# Minibinder designs against D-aminoacyl-tRNA deacylase

The target is D-aminoacyl-tRNA deacylase from unclassified Candidatus Stahlbacteria.

Target sequence: MIAVVQRVKEAYCSVDGKIVSRIGNGLLILIGVEKSDTIENVDRLAEKCVYLRCFGDNKGKMSLSLMDVGGECMVISQVTLLAGTSKGRRPDFSRASSPSSASEFYHKFIDAIKGYDISVKKGVFGAHMQIGLINDGPVTLILEG

Starting binder sequence: GELAEAYAELAKNMYEREARKASKRGHEVPVFFKLFDATQDGNRITVIYKFPGLEMREIFILQ

A model of the two together, with the target as the first chain:
Amino acid sequence: MIAVVQRVKEAYCSVDGKIVSRIGNGLLILIGVEKSDTIENVDRLAEKCVYLRCFGDNKGKMSLSLMDVGGECMVISQVTLLAGTSKGRRPDFSRASSPSSASEFYHKFIDAIKGYDISVKKGVFGAHMQIGLINDGPVTLILEG
Amino acid sequence: GELAEAYAELAKNMYEREARKASKRGHEVPVFFKLFDATQDGNRITVIYKFPGLEMREIFILQ
């Protein structure tokens, strides 16, 4: 399971011109679910995201986690994070999970983060989404579980 | 303008840097970053880029 993590001052998700979720200070997380993913991969990635020290302390050091700052989290499912391009010019999505399996593991990832008492908002699985964010930094990271 | 284009390049470079780090850890993460637009309005830089099924509107606030 792969995550693109961005530190945000705010983020929103809209579908068909309507905002369906919004967060303030926190993390925007785009995840891709692989065919080979297990519950262990989900739990490991959730732990990495929650303990990620990407928030500034009083001295300006990035030493604080999402939990330390009381931030929110927005989780978006994105299959294109799994596209393999090393074998050719066209993206290869063969590593991507089926829609039903991807939806199950997406919700398990959200539940895993909620288990840390983190406020989690989500997009609409399988919809064409517009994501807006105010980058806080910028800080952008790729993590895997 | 020139500043908006610099921020679009920054956004792209951050993704590419993280993809290279992931590759060193044995994970191939393709960076699909298709720049659609980069604009400035006062102290706001807006970079619009797309993944399949997802449009990103990333805003950078200038100090």

All structures and binding effects described here are computed predictions, not measurements.

## The third strand and the loop after the first helix

Given the replacement R57F in the starting binder, the model expects greatly diminished binding. Binder Arg57, in the third strand, forms backbone hydrogen bonds with target Ile131 and Leu133, whereas the Phe57 variant cannot be placed on the target with confidence. Phenylalanine could in principle make the same bonds, so the inferred problem is the side chain, either the lost charge or the bulky ring.

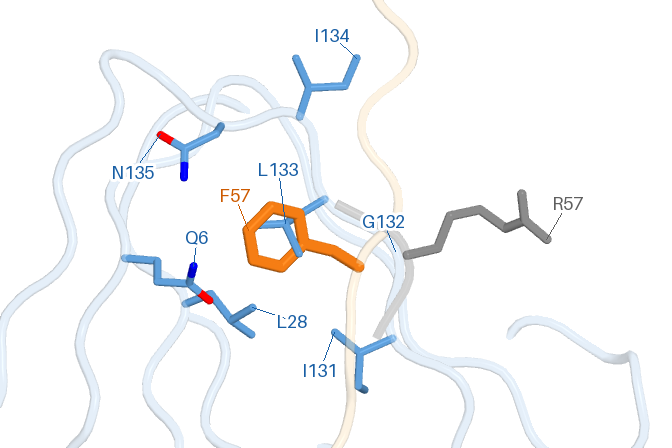
R57F near target Ile131, Gly132 and Leu133, with the variant laid onto the earlier pose, the old side chain in gray, the new one in orange and target residues in blue. In every panel, a dashed line is a polar contact in that particular model; the text goes by what most predictions agree on, which may be fewer bonds.

The H27Y design, set against the best design so far (still the starting binder), is predicted to be an equivalent binder. In the loop after the first helix, histidine and tyrosine both rest against target Ile2 and Glu144. Either ring appears to serve, and His27 stays.

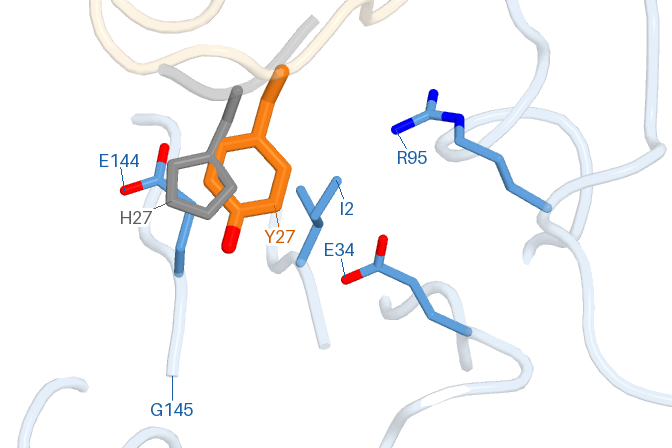
H27Y with target Ile2, Arg95 and Glu144.

## The first helix and the strands

With E18D in place, the binder is predicted to bind far worse. Glu18, in the first helix, lies along target Thr140, Leu141 and Ile142 and hydrogen-bonds to the Ile142 backbone. Aspartate keeps only the packing against Ile142, and binder Arg25 also loses its bond to that backbone, although His27 gains one to target Glu144. The shorter side chain may hold its charge at the interface without reaching a partner.

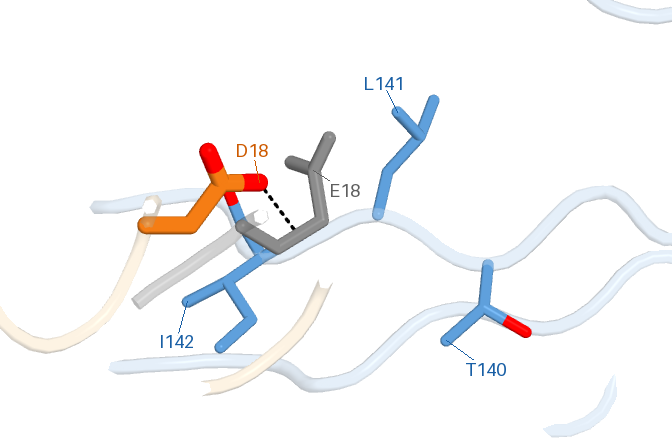
E18D with target Thr140, Leu141 and Ile142.

Given F51K, the model expects much weaker binding. Phe51, in the binder's second strand, only grazes target Gln78 and Thr80, yet the lysine variant has no reliable bound arrangement. Such light contacts do not explain the loss. The ring may support the binder's own fold, or a charge may be poorly tolerated here.

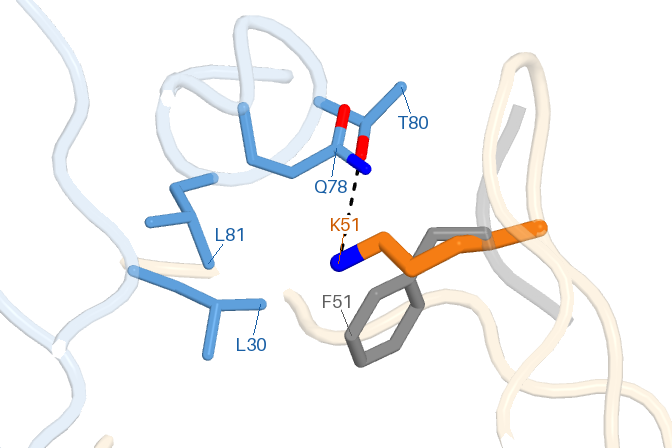
F51K with target Leu30, Gln78, Thr80 and Leu81.

The I59T design is a predicted equal of the best design so far. Like isoleucine, threonine at this third-strand position forms backbone hydrogen bonds with target Leu133 and Asn135 and sits against Ile134. Both residues branch at the beta carbon, a shape that suits strands, and the added hydroxyl has no evident cost.

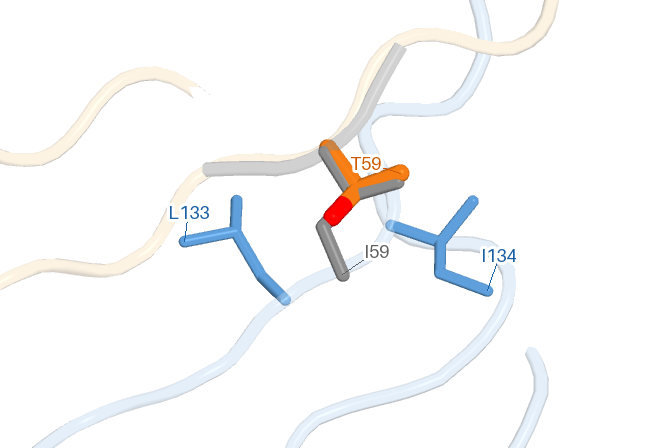
I59T with target Leu133 and Ile134.

With I59V, the binder is expected to bind about the same. Valine preserves the same backbone bonds and the contact with target Ile134. The position seems to accept a beta-branched residue whether polar or not, and Ile59 is retained.

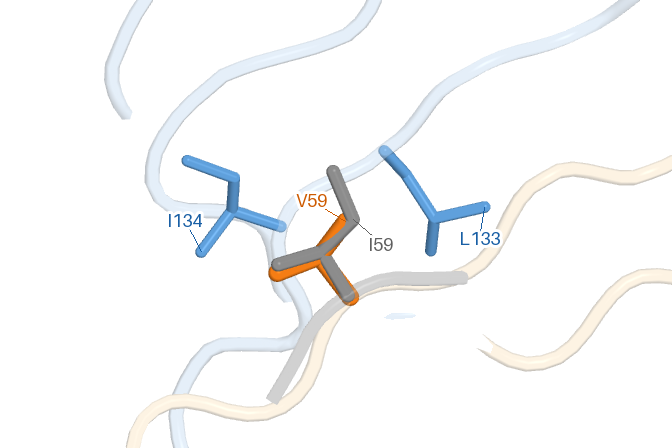
I59V with target Leu133 and Ile134.

Given E18G, the model expects essentially unaltered binding. Glycine gives up the glutamate's hydrogen bond and packing, leaving a faint contact with target Ile142. Binder Arg25 loses its bond to Ile142, and Met14 and His27 lose contact with target Val139 and Ile2, respectively. These contacts thus appear dispensable, and their loss alone cannot explain the aspartate result. Glu18 stays.

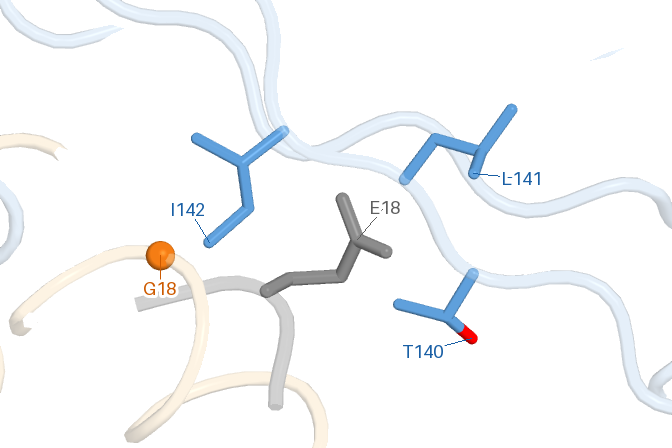
E18G with target Thr140, Leu141 and Ile142.

The E18K design is predicted to be a weaker binder than the best design so far. Lysine keeps only the Ile142 packing. Binder Met14 leaves target Pro138 and Val139 and Arg25 again loses its backbone bond, while Tyr15 gains a hydrogen bond to target Gln6. Together, the variants at position 18 suggest that a charge without a hydrogen-bond partner costs more than having no side chain.

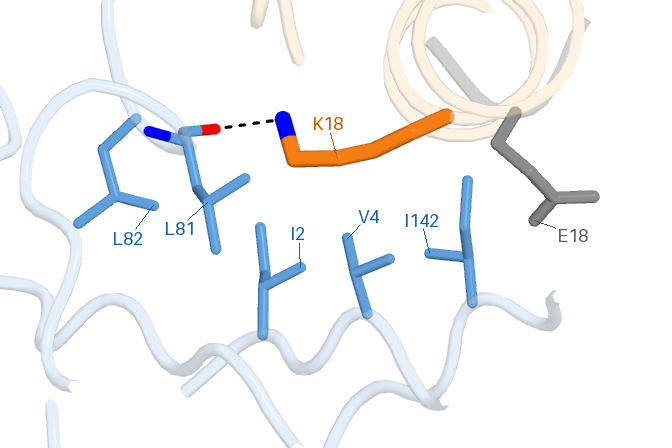
E18K with target Ile2, Val4, Leu81 and Ile142, with the old binder laid onto the new pose.

## The loop and its flanking contacts

With E28P in place, the binder is predicted to bind better. Proline keeps the backbone hydrogen bond that Glu28 makes to target Arg95. Binder Ala22 gains contact with target Ile142, while Tyr15, Leu54 and Glu58 lose packing against target Val4, Leu30 and Asn135, respectively. The contacts do not account for the gain, but proline may stiffen the loop in a shape suited to the target. This becomes the best design so far, and E28P is carried forward.

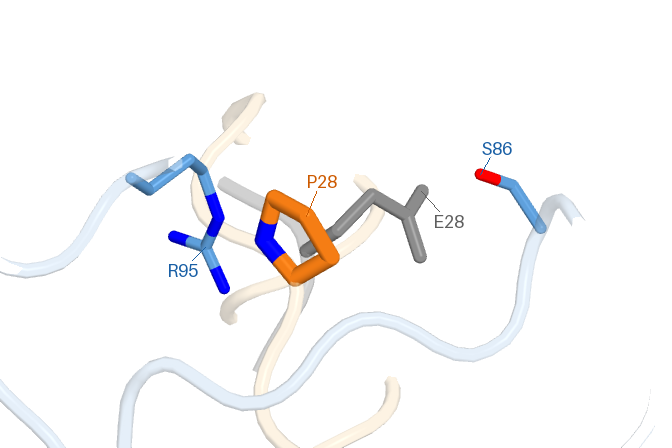
E28P with target Ser86 and Arg95.

Given F60Q, the model expects sharply diminished binding. Phe60, in the third strand, lies against target Asn135 and Pro138, and with glutamine the model finds no dependable placement for the binder. Aromatic rings pack well against proline, and a flexible amide probably cannot supply that flat, nonpolar face.

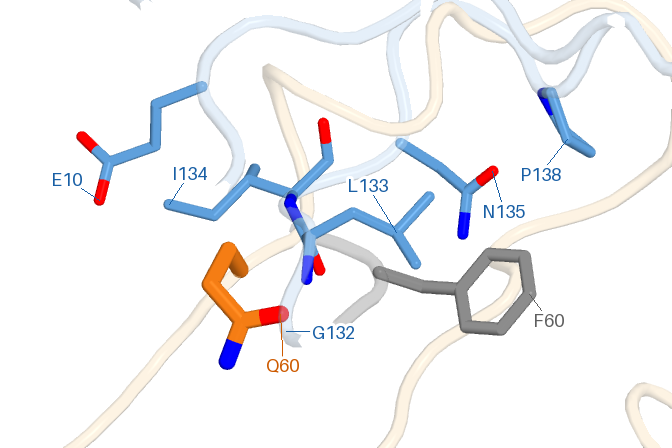
F60Q near target Asn135 and Pro138, with the variant laid onto the earlier pose.

The R44W design, set against the best design so far, is computed to be a weaker binder. Arg44, in the second strand, just brushes target Ile134, and tryptophan makes no consistent contact at all. Binder Ala22 loses target Ile142, while Glu58 regains Asn135. These small shifts leave the cause unclear, but the large ring finds nothing on the target to pack against.

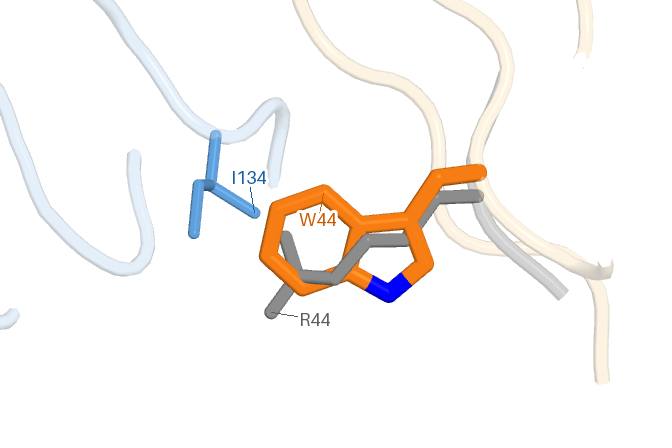
R44W with target Ile134.

With V29D, the binder is expected to bind worse. Val29 nestles against target Ile2 and Ile142, whereas aspartate leaves both and only skims Ala83. The loop gains some contacts, including a hydrogen bond from His27 to target Glu144, but Pro28 loses its bond to target Arg95 and Pro30 leaves Leu81 and Ala83. A carboxylate probably suits the two isoleucines poorly and pushes the loop out of position.

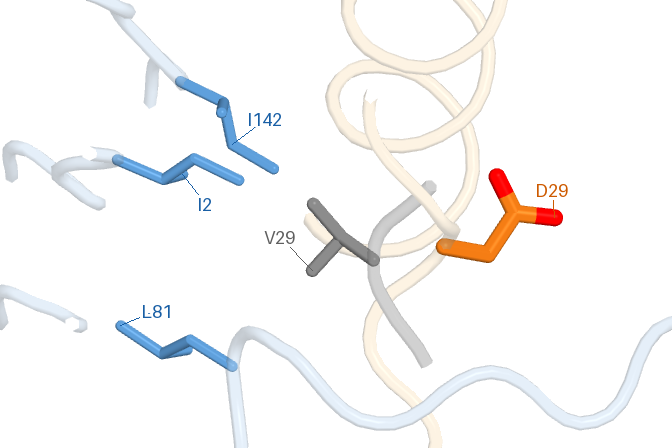
V29D with target Ile2, Leu81 and Ile142.

Given F60K, the model expects far weaker binding. As with glutamine, no convincing complex is found once the ring against target Asn135 and Pro138 is gone. Two flexible polar side chains give the same result, which supports a need for aromatic or at least hydrophobic bulk here.

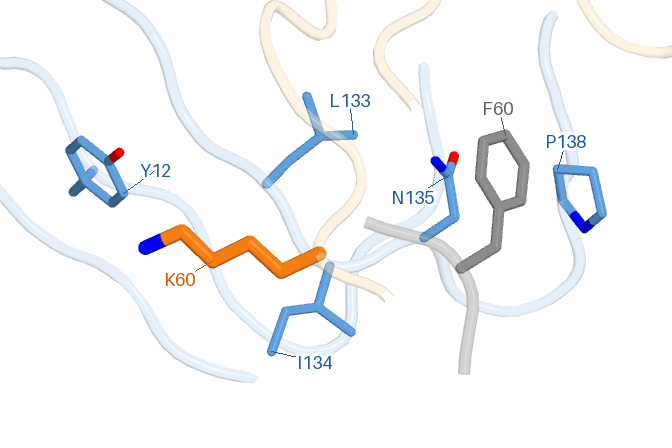
F60K near target Tyr12, Asn135 and Pro138, with the variant laid onto the earlier pose.

The F32L design is predicted to match the best design so far. In that design, loop residue Phe32 has no lasting target contact, while leucine reaches target Thr80. Binder Tyr15 regains target Val4 and Ala22 loses Ile142. Either hydrophobic residue seems acceptable, and Phe32 is kept.

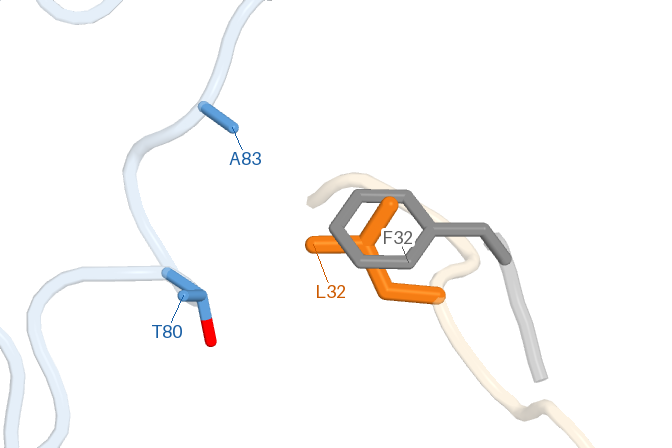
F32L with target Thr80 and Ala83.

With R25E in place, the binder is predicted to bind worse. Arg25, at the end of the first helix, forms a salt bridge with target Glu144 and a hydrogen bond to the Ile142 backbone. Glutamate makes neither and probably repels Glu144. Some packing returns elsewhere, but binder Pro28 loses its bond to target Arg95 and Val29 leaves Ile142, suggesting that the arginine also helps seat the loop.

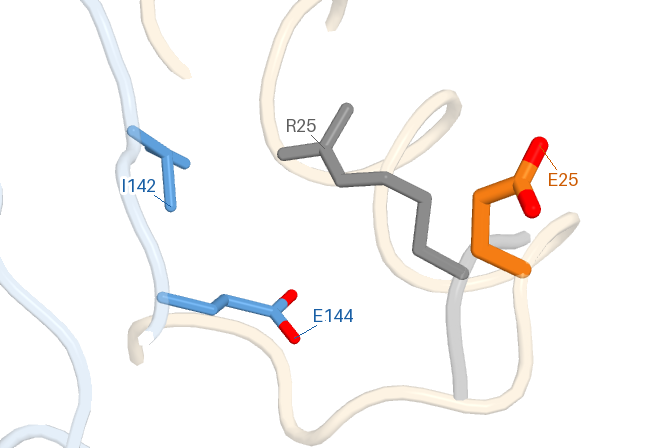
R25E with target Ile142 and Glu144.

Given P30A, the model expects improved binding. Binder Pro30 lies against target Leu81 and Ala83. Alanine keeps the Ala83 contact and forms a backbone-to-backbone hydrogen bond with Leu81, plausibly through the amide hydrogen that proline lacks. Binder Tyr15 regains target Val4, and Ala22 loses Ile142. P30A joins E28P in the best design so far.

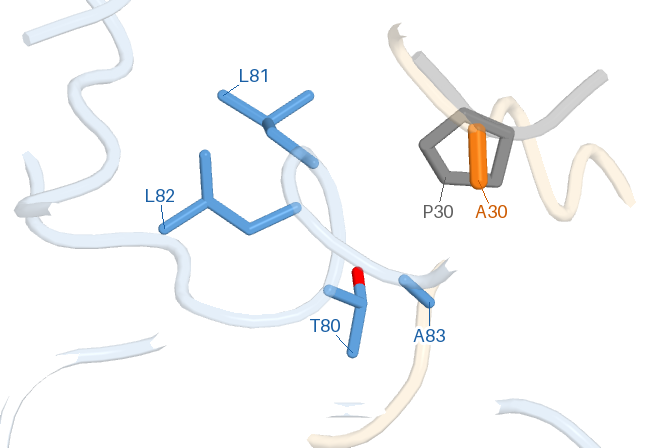
P30A with target Thr80, Leu81, Leu82 and Ala83.

## The turn into the third strand

The P52N design, set against the best design so far, is predicted to be a stronger binder. Pro52, in the turn between the second and third strands, simply rests on target Thr80. Asparagine keeps that contact, hydrogen-bonds through its backbone to Gln78 and Thr80, and bonds through its side chain to the Thr80 backbone. Binder Phe51 gains a backbone bond to Gln78 and Tyr15 packs against target Gln6 and Thr140, although Glu55 loses its backbone bond with target Met129. The added hydrogen bonds at this polar patch are the likely source of the gain, and P52N is carried forward.

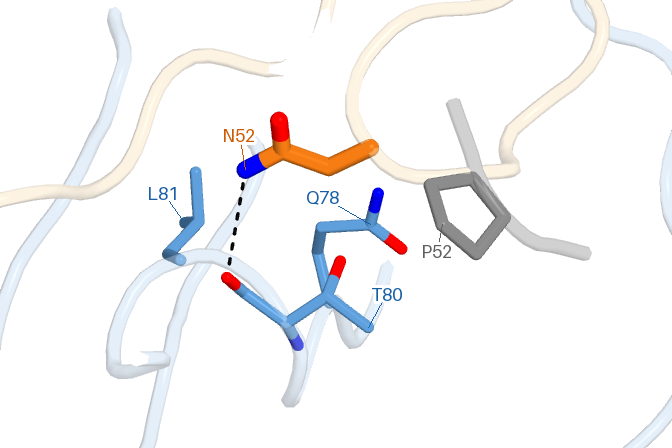
P52N with target Gln78, Thr80 and Leu81, with the old binder laid onto the new pose.

With E55Y, the binder is expected to bind about the same. Both glutamate and tyrosine lie against target Gln130 and pair through the backbone with Ile131, though binder Phe51 loses its bond to target Gln78. This third-strand position appears to contribute mainly through its backbone, and Glu55 stays.

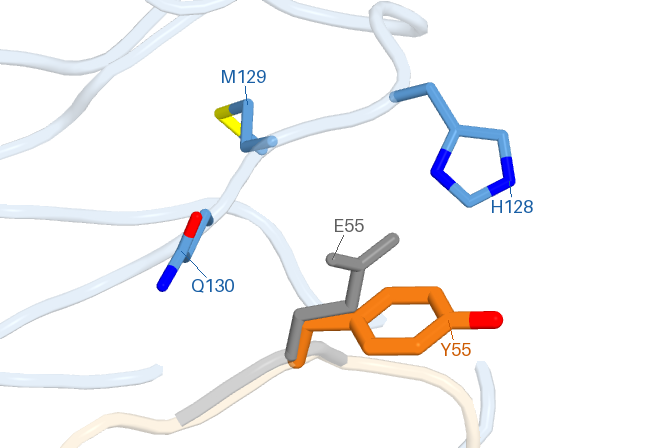
E55Y with target His128, Met129 and Gln130.

## The complete interface

The best design overall carries E28P, P30A and P52N. It is predicted to bind far better than the starting binder, and its interface is modelled with confidence.

Final binder sequence: GELAEAYAELAKNMYEREARKASKRGHPVAVFFKLFDATQDGNRITVIYKFNGLEMREIFILQ

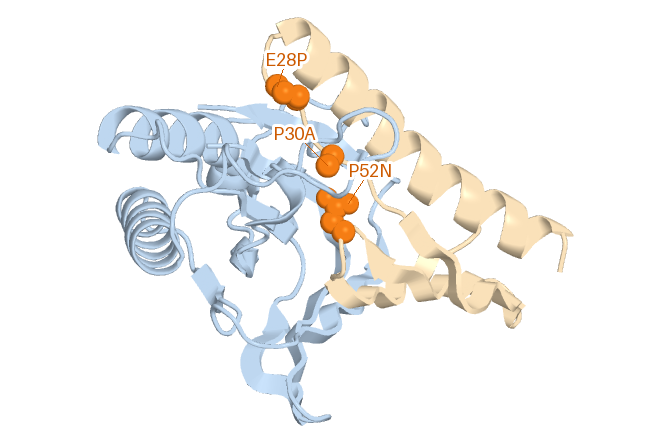
The whole final complex, with the target in pale blue, the binder in pale orange and the side chains changed by E28P, P30A and P52N as orange spheres.

The predictions favor a binder strand whose positions 55, 57 and 59 pair through the backbone with target Ile131, Leu133 and Asn135. Position 55 accepts glutamate or tyrosine, and position 59 accepts isoleucine, valine or threonine. Arginine is strongly preferred to phenylalanine at 57. Phenylalanine is favored at 60, against target Pro138, and at 51, which in the final complex lies against target Val4 and Leu81.

On the helix and loop, the predictions favor a positive charge at binder position 25, facing target Glu144, and a nonpolar residue at 29, against Ile142. Position 18 accepts glutamate or glycine, position 27 histidine or tyrosine, and position 32 phenylalanine or leucine. Proline suits position 28, where the backbone bond to target Arg95 survives it. At 30 and 52, alanine and asparagine are preferred to proline, apparently because they add hydrogen bonds to target Gln78, Thr80 and Leu81.

The same predictions argue against negative charge at binder positions 25 and 29, aspartate or lysine at 18, and tryptophan at 44. They also weigh heavily against exchanging the ring at 51 or 60 for a flexible polar side chain.